# Shaping a minibinder for segregation and condensation protein B

How does a small protein cover a greasy surface that is interrupted by charges? This site on segregation and condensation protein B from Mycoplasma mobile mixes aliphatic and aromatic side chains with glutamates, aspartates and lysines, spread over helices and loops. A binder has to bury the nonpolar parts while leaving polar groups with water or a partner.

The target sequence is: MNNKIIEALIYIQGEEGLSSEQLQKVLKSESISSARALLKVFKEKWNNEQHGIKVEEFNDVYKFATIKDVKDYVSELVTIIKKQRLSNAAIEVAGIVAYKQPISKSQINKIRGVASEIVVNTLLIKGIIEEVGIAQTPGNPILYGVTAKFYDYFKIKSLHELPNLKEFDDTGEYESIEDFDLYSSQREDQDE

The starting binder, 83 residues long, is: QKLSLGPGAHENADKLISHAKSNPDMSEEEFKRSFFSIFFGDEILDSGLSIDELIDSLDPKALLWFEILLMAFREYQRRRRRQ

Here is the predicted structure of the unmutated complex.
Amino acid sequence: MNNKIIEALIYIQGEEGLSSEQLQKVLKSESISSARALLKVFKEKWNNEQHGIKVEEFNDVYKFATIKDVKDYVSELVTIIKKQRLSNAAIEVAGIVAYKQPISKSQINKIRGVASEIVVNTLLIKGIIEEVGIAQTPGNPILYGVTAKFYDYFKIKSLHELPNLKEFDDTGEYESIEDFDLYSSQREDQDE
Amino acid sequence: QKLSLGPGAHENADKLISHAKSNPDMSEEEFKRSFFSIFFGDEILDSGLSIDELIDSLDPKALLWFEILLMAFREYQRRRRRQ
Repeated sequence: MNNKIIEALIYIQGEEGLSSEQLQKVLKSESISSARALLKVFKEKWNNEQHGIKVEEFNDVYKFATIKDVKDYVSELVTIIKKQRLSNAAIEVAGIVAYKQPISKSQINKIRGVASEIVVNTLLIKGIIEEVGIAQTPGNPILYGVTAKFYDYFKIKSLHELPNLKEFDDTGEYESIEDFDLYSSQREDQDE
Repeated sequence: QKLSLGPGAHENADKLISHAKSNPDMSEEEFKRSFFSIFFGDEILDSGLSIDELIDSLDPKALLWFEILLMAFREYQRRRRRQ
């Protein structure tokens, strides 16, 4: 049962991975060391089985990665994805990032009301968005912003060509950090 | 064939925002219909296409504008409900 739970949690965490502290909180284990022992057992068992993905550990964070043997097949899929047109969902997320950047995946999910992991990954592979930093909030989530490819894809020269949203604010304070950063109330001193 | 924004896109966005603010009980579905009516004319709603099909007809730039305006409408409605 623990191995099924760990597998699902590592899967959902994606590139951020699962830490021993996160597992301890989920399982309510006696200690972080107890949870780490479970992760080490899972990693050894999983990696000794025949899978296309392996468990990697770095600095107490566990995540799935593709095995070396399938590298050429993974590279071909990446090439196919780069040639595909953006879906409507991907354009929605790209618009959110353009207006709210720097923004985390959880902030994107909150605005959309649905999980965005696959769509964010597609935008990263296509180069429409990029990682621009790490938030100084609990969990230290990755922050995203738009790229030159965003401007090329939508045929705009700057974000000023996008619709003016000031009239939706009663006071005209469209650049309020609170409106663009759902975690701002959780931070003490934030770089500008 | 995909629907493209015209040269009056910013004026149309202003009209849509003003319309939403003047109709505080506007649903999300009504906002979407208003987008198409304002940007492409009332007759597009008589085309026989559903709203989802009309959204799929937008070119990438028009769809970007649609998603941005819809996001802003949702945030506006959320802030109003907290009051």

Every structure and outcome described here comes from computer prediction, with no measurement of binding behind it. Each design makes replacements in the template, meaning the best binder so far, and is compared with it.

## 1. What does L64I/Y76V do in binder helix 5?

The design ranks lower, so the starting binder remains the template. Binder Leu64 lies against target Ile91, Phe150, Phe154 and Leu162; isoleucine, which branches nearer the backbone, trades Leu162 for Gly95. Val76 still meets target Phe168, as the tyrosine does, but binder Ala20 and Phe73 lose touch with that ring. Poorer packing at either spot could be responsible.

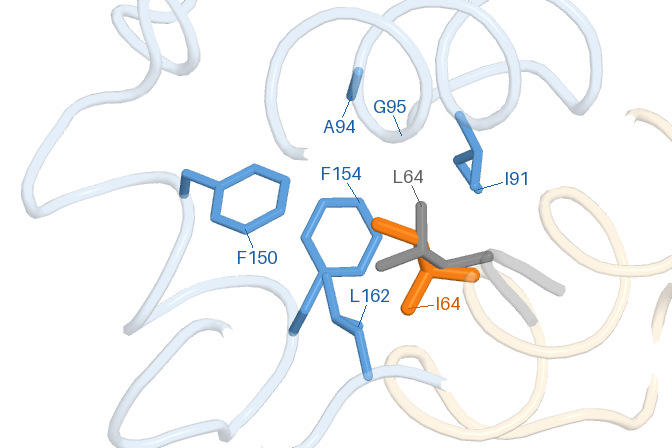
L64I is shown with the old side chain gray, the new one orange and target residues, including Ile91, Phe150, Phe154 and Leu162, blue. Only one of the repeated predictions is pictured each time, with dashes for its possible hydrogen bonds; the discussion ignores those that don't recur across predictions.

## 2. How does D56T fare in helix 4?

It is predicted to be harmless but no help, and is not kept. Binder Asp56 only grazes target Asn88, and threonine makes no lasting contact. The negative charge at this fringe position appears dispensable.

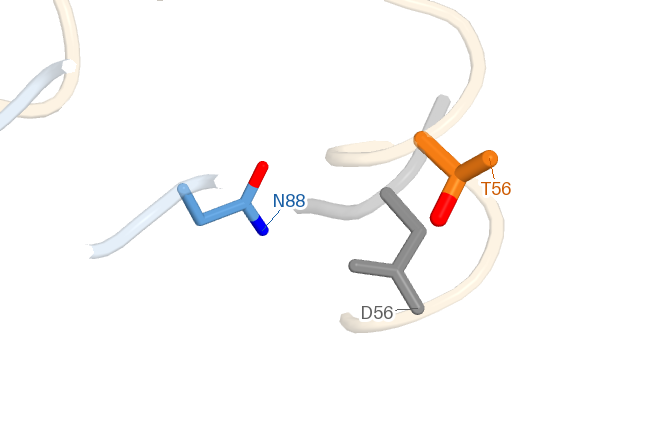
D56T is shown beside target Asn88.

## 3. What happens with D56Q/I68H?

This pair comes out far behind in the prediction and is dropped. Binder Gln56 has no steady partner. In helix 5, Ile68 nestles among target Gly95, Tyr99, Leu162, Pro163 and Leu165; histidine gains a hydrogen bond to Tyr99 but loses Gly95 and Leu162. Since position 56 tolerates threonine, the likelier cause is a bulky, polar ring fitting poorly in these largely nonpolar surroundings.

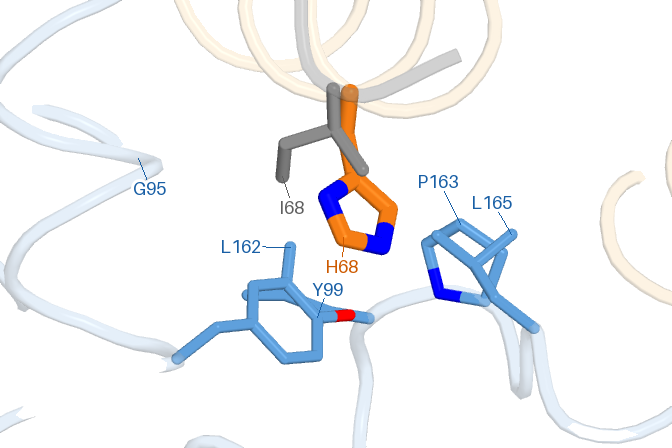
I68H is shown among target Gly95, Tyr99, Leu162, Pro163 and Leu165.

## 4. Where does I68T/E75L rank?

It ranks higher and becomes the template. Binder Thr68 keeps only target Gly95 and Tyr99 of the isoleucine's partners. Farther along helix 5, Glu75 hardly reaches target Ile111 and Asp179, whereas Leu75 settles against Ile111 and Phe180. Exchanging a carboxylate near an aspartate for nonpolar packing is a plausible gain, though this design alone cannot divide the credit.

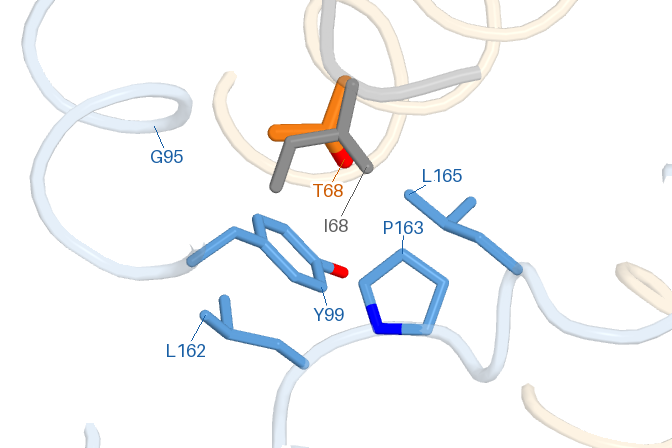
I68T is shown with target Gly95, Tyr99, Leu162, Pro163 and Leu165.

## 5. What is the effect of Y76R?

The ranking hardly moves, and the template keeps Tyr76. Arginine preserves the tyrosine's contact with target Phe168 and adds a salt bridge to Asp170. Meanwhile the bridge from binder Arg74 to target Glu92 disappears, so gain and loss may cancel.

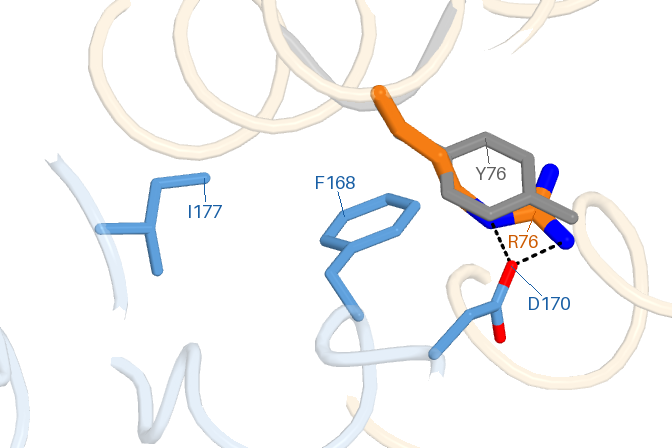
Y76R is shown near target Phe168, Asp170 and Ile177.

## 6. What does E67M change in helix 5?

The design comes out level in the prediction and is not adopted. Binder Glu67 touches target Asn88, Ile91 and Glu92, which puts like charges close together. Methionine keeps those neighbors without the charge, suggesting that relieving this repulsion is worth little by itself.

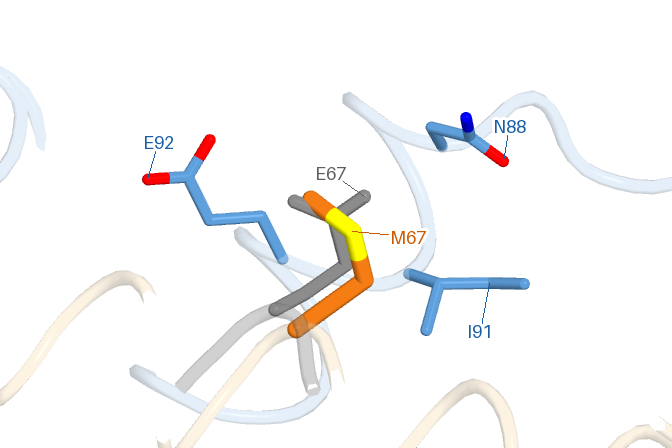
E67M is shown against target Asn88, Ile91 and Glu92.

## 7. How does S4A/E67Q compare with the template?

It ranks about the same, leaving the template in place. Binder position 4, in a loop, has no stable contact as serine or alanine. Gln67, a neutral counterpart of glutamate, stays on target Asn88 and Ile91 but leaves Glu92. Again, removing the charge brings no evident benefit.

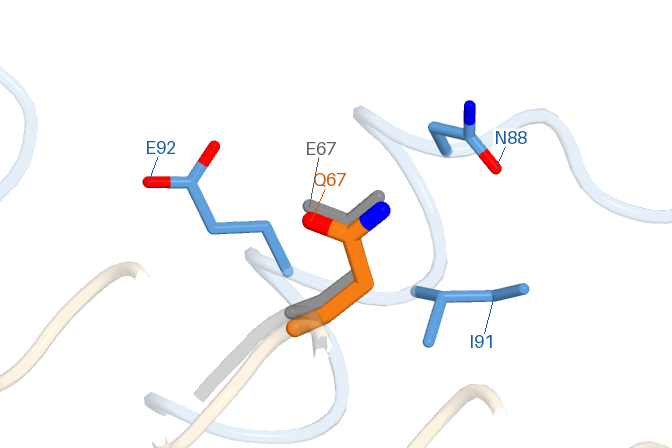
E67Q is shown beside target Asn88, Ile91 and Glu92.

## 8. What comes of T68I/R82N?

The pair is predicted to be harmless, with no gain, so Thr68 and Arg82 stay. Restoring binder Ile68 recovers target Leu162, Pro163 and Leu165. At the end of helix 5, Asn82 touches target Glu175, where arginine has no regular partner. Both small, branched residues seem acceptable at 68, which points to Leu75 as the source of the gain in design 4, although R82N clouds the comparison.

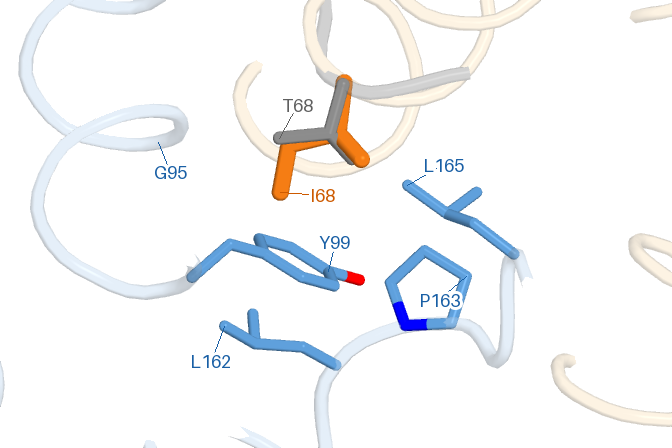
T68I is shown amid target Gly95, Tyr99, Leu162, Pro163 and Leu165.

## 9. How does the prediction respond to E67Q/M71W?

The design comes out slightly ahead, and both replacements enter the template. Binder Gln67 keeps the glutamate's neighbors. Met71, midway along helix 5, touches target Ile96 and Ile111; tryptophan holds these and spreads onto Glu92, Gly95, Tyr99 and Leu165. Its broad indole ring probably supplies the advantage, given that E67Q alongside S4A makes no difference.

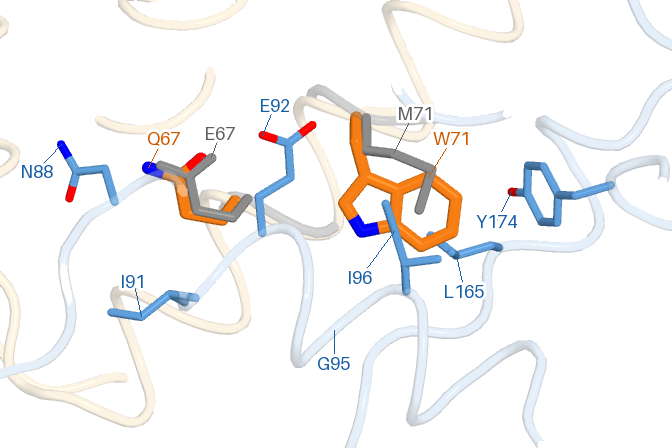
M71W and E67Q are shown with target residues including Ile91, Glu92, Gly95, Ile96 and Leu165.

## 10. What does W71Y do at the same spot?

It is predicted to weaken binding, so Trp71 stays. Tyrosine still reaches target Glu92, Ile96, Ile111 and Leu165 but gives up Gly95 and Tyr99, and binder His10 parts from target Glu161. Being aromatic is apparently not enough: the size and shape of the indole seem to matter.

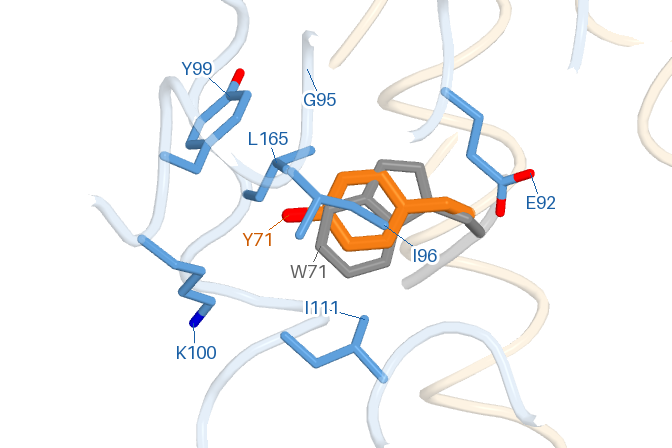
W71Y is shown with target residues including Gly95, Ile96, Tyr99, Ile111 and Leu165.

## 11. How does L63A fare, early in helix 5?

It ranks slightly higher and is carried forward. Binder Leu63 and Ala63 both touch target Ile91, and nothing changes elsewhere, so the contacts do not explain the result. Alanine favors helices and needs little room, either of which might contribute.

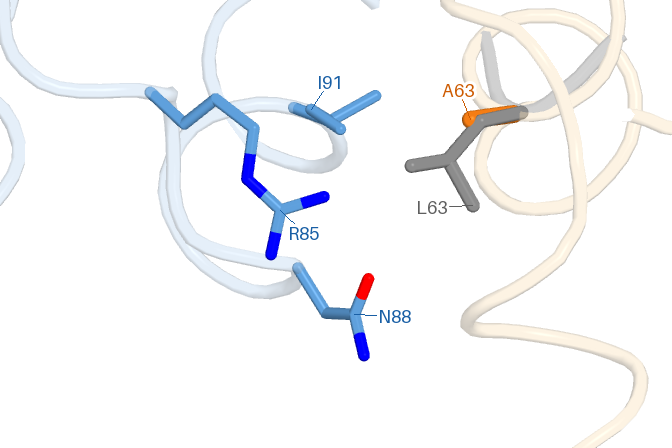
L63A is shown near target Arg85, Asn88 and Ile91.

## 12. What follows from L64M/F73I?

The pair is predicted to be slightly harmful and is set aside. Binder Met64 keeps target Ile91, Phe150 and Phe154 and adds Ala94 and Gly95, but loses Leu162. Ile73 touches target Phe168 as the phenylalanine does, while binder Ala20 no longer reaches it. Both losses echo design 1, hinting that leucine fits position 64 best, but neither design changes it alone.

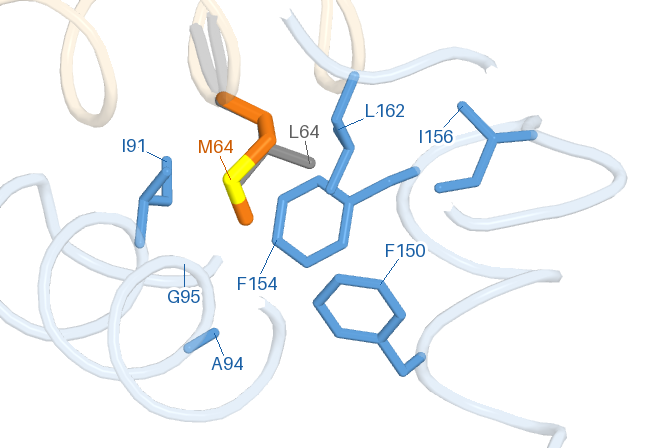
L64M is shown with target residues including Ile91, Ala94, Phe150, Phe154 and Leu162.

## 13. Where does I17W/Q83L land?

It ties, roughly, with the template, which is retained. In helix 1, binder Ile17 touches target Glu167 and Phe168, while the larger tryptophan meets only Phe168. At the binder's tip, Leu83 rests on target Glu173, whereas glutamine just brushes Tyr174. The added nonpolar surface seems to buy nothing overall.

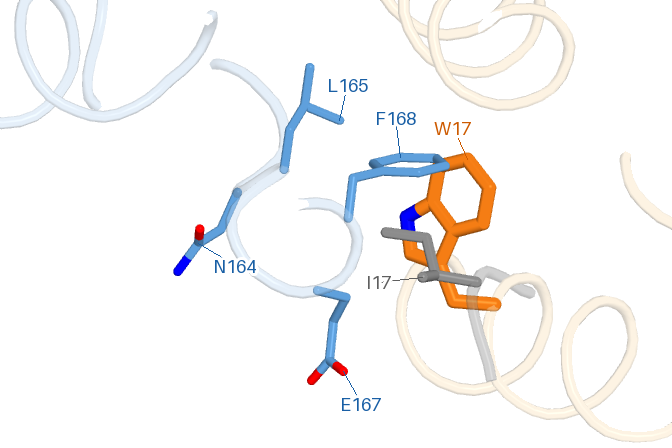
I17W is shown beside target Asn164, Leu165, Glu167 and Phe168.

## 14. What is the result of A63F/Q83M?

The design ranks far lower and is discarded. Binder Phe63 adds target Asn88 to the alanine's contact with Ile91, and Met83 finds no steady partner. Elsewhere, binder Lys21 loses its salt bridge to target Glu167, and binder Lys61 leaves target Ile156. With the tip unengaged, the likelier explanation is that a large ring at 63 disturbs how the helix sits, consistent with alanine's small edge over leucine.

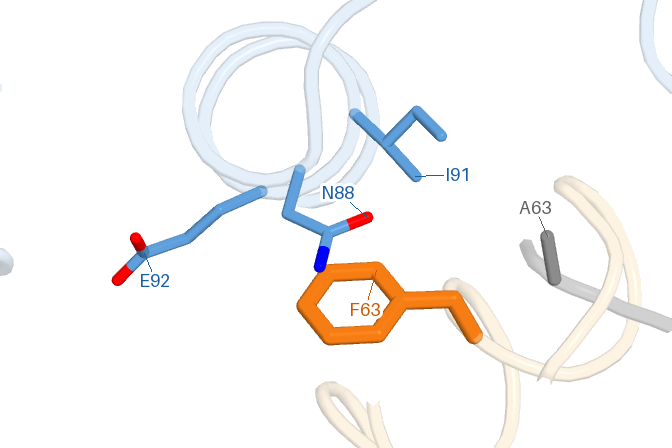
A63F is shown against target Asn88, Ile91 and Glu92.

## 15. What does R82L do near the binder's end?

It is predicted to leave binding about unchanged and is not kept. Binder Arg82 skims target Leu182, while leucine lies against Tyr174 and Phe180. Helix ends often fray, which may be why this extra packing counts for little.

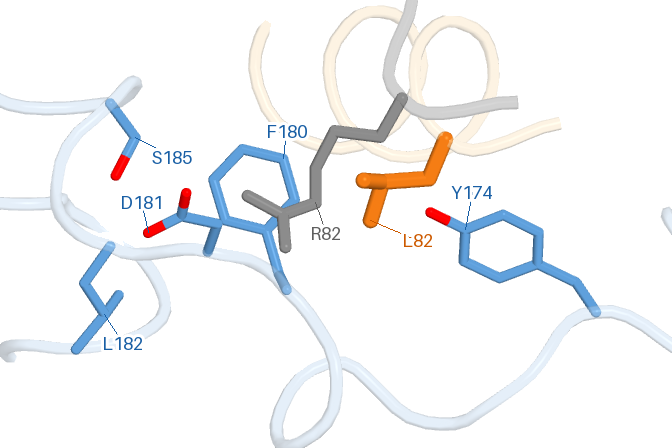
R82L is shown with target residues including Tyr174, Phe180 and Leu182.

## 16. How does H10S/Q83V turn out?

Neither ahead nor behind in the prediction, it leaves the template as it is. In helix 1, binder His10 hydrogen-bonds to the backbone of target Glu161 and Leu162; the shorter serine loses contact. Binder Val83 meets target Tyr174 more fully than glutamine does. Either the histidine's bonds add little or new contacts compensate.

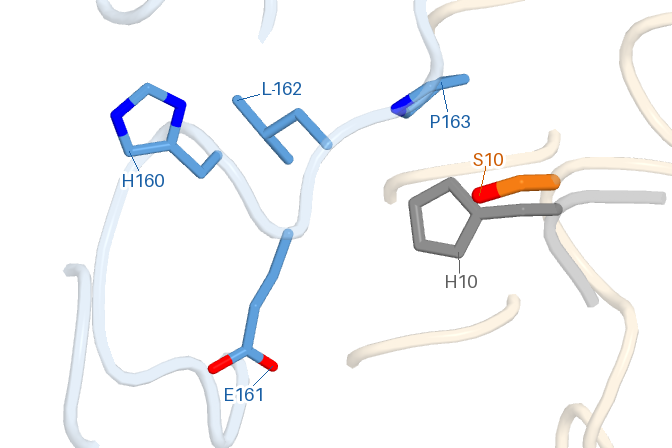
H10S is shown near target His160, Glu161, Leu162 and Pro163.

## 17. What happens with W65Y/R82L?

The pair is predicted to be harmless, but offers no advance and is not adopted. In helix 5, binder Tyr65 keeps the tryptophan's contacts with target Leu162 and Pro163 and adds a hydrogen bond to the Glu161 backbone. Binder Leu82 has no lasting contact this time. Either aromatic ring seems able to cover this stretch of target loop.

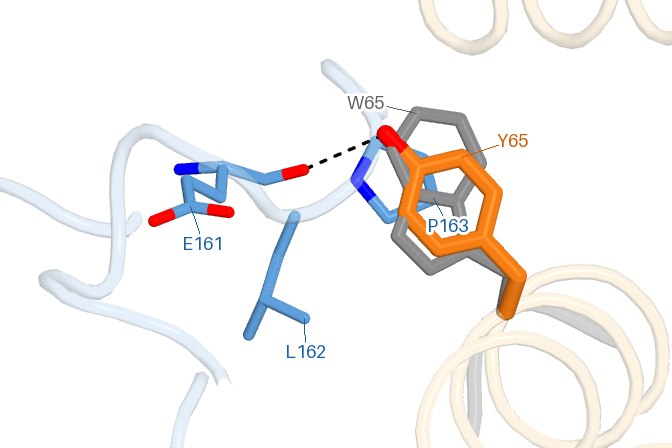
W65Y is shown beside target Glu161, Leu162 and Pro163.

## Which design ranks highest overall?

Design 11 does, carrying L63A/E67Q/I68T/M71W/E75L, all in helix 5. It ranks far higher than the starting binder, and its interface is predicted with confidence.

Its sequence is: QKLSLGPGAHENADKLISHAKSNPDMSEEEFKRSFFSIFFGDEILDSGLSIDELIDSLDPKAALWFQTLLWAFRLYQRRRRRQ

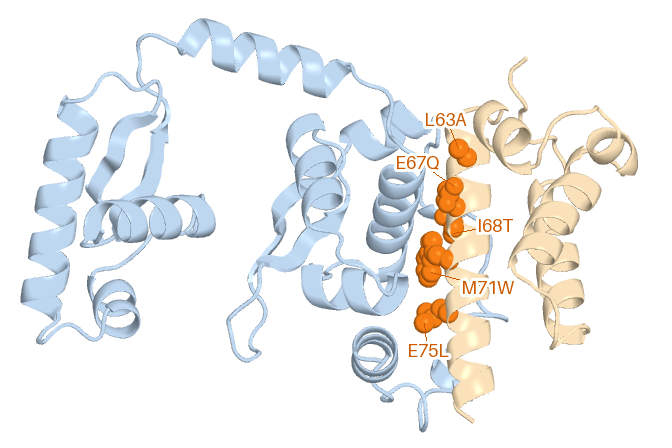
The whole final complex is shown with the target pale blue, the binder pale orange and side chains that differ from the start as orange spheres.

## What does this target want from a binder?

The predictions favor a mostly nonpolar helix face with carefully sized side chains. Binder position 71 suits a broad tryptophan reaching target Gly95, Ile96, Tyr99 and Ile111. Leucine at 64 spans target Ile91, Phe150, Phe154 and Leu162, and an aromatic ring at 65 covers Leu162 and Pro163. Position 63 does best with alanine, and 68 accepts threonine or isoleucine. Leucine appears preferable to glutamate at 75, although its packing does not persist in the final model.

Around this core, binder Ile17, Ala20, Phe31, Ala72, Phe73 and Tyr76 enclose target Phe168. Binder Lys21, Lys61, Arg74 and Arg79 pair with target Glu167, Glu161, Glu92 and Asp169, respectively, though none of these basic residues is tested by replacement. Position 67 is tolerant, and extra contacts from the binder's tail bring no clear gain.

The predictions disfavor tyrosine in place of Trp71. Less certainly, because the evidence comes from paired replacements, they argue against a large ring at 63, histidine at 68, exchanging Leu64, and trimming the aromatics at 73 and 76.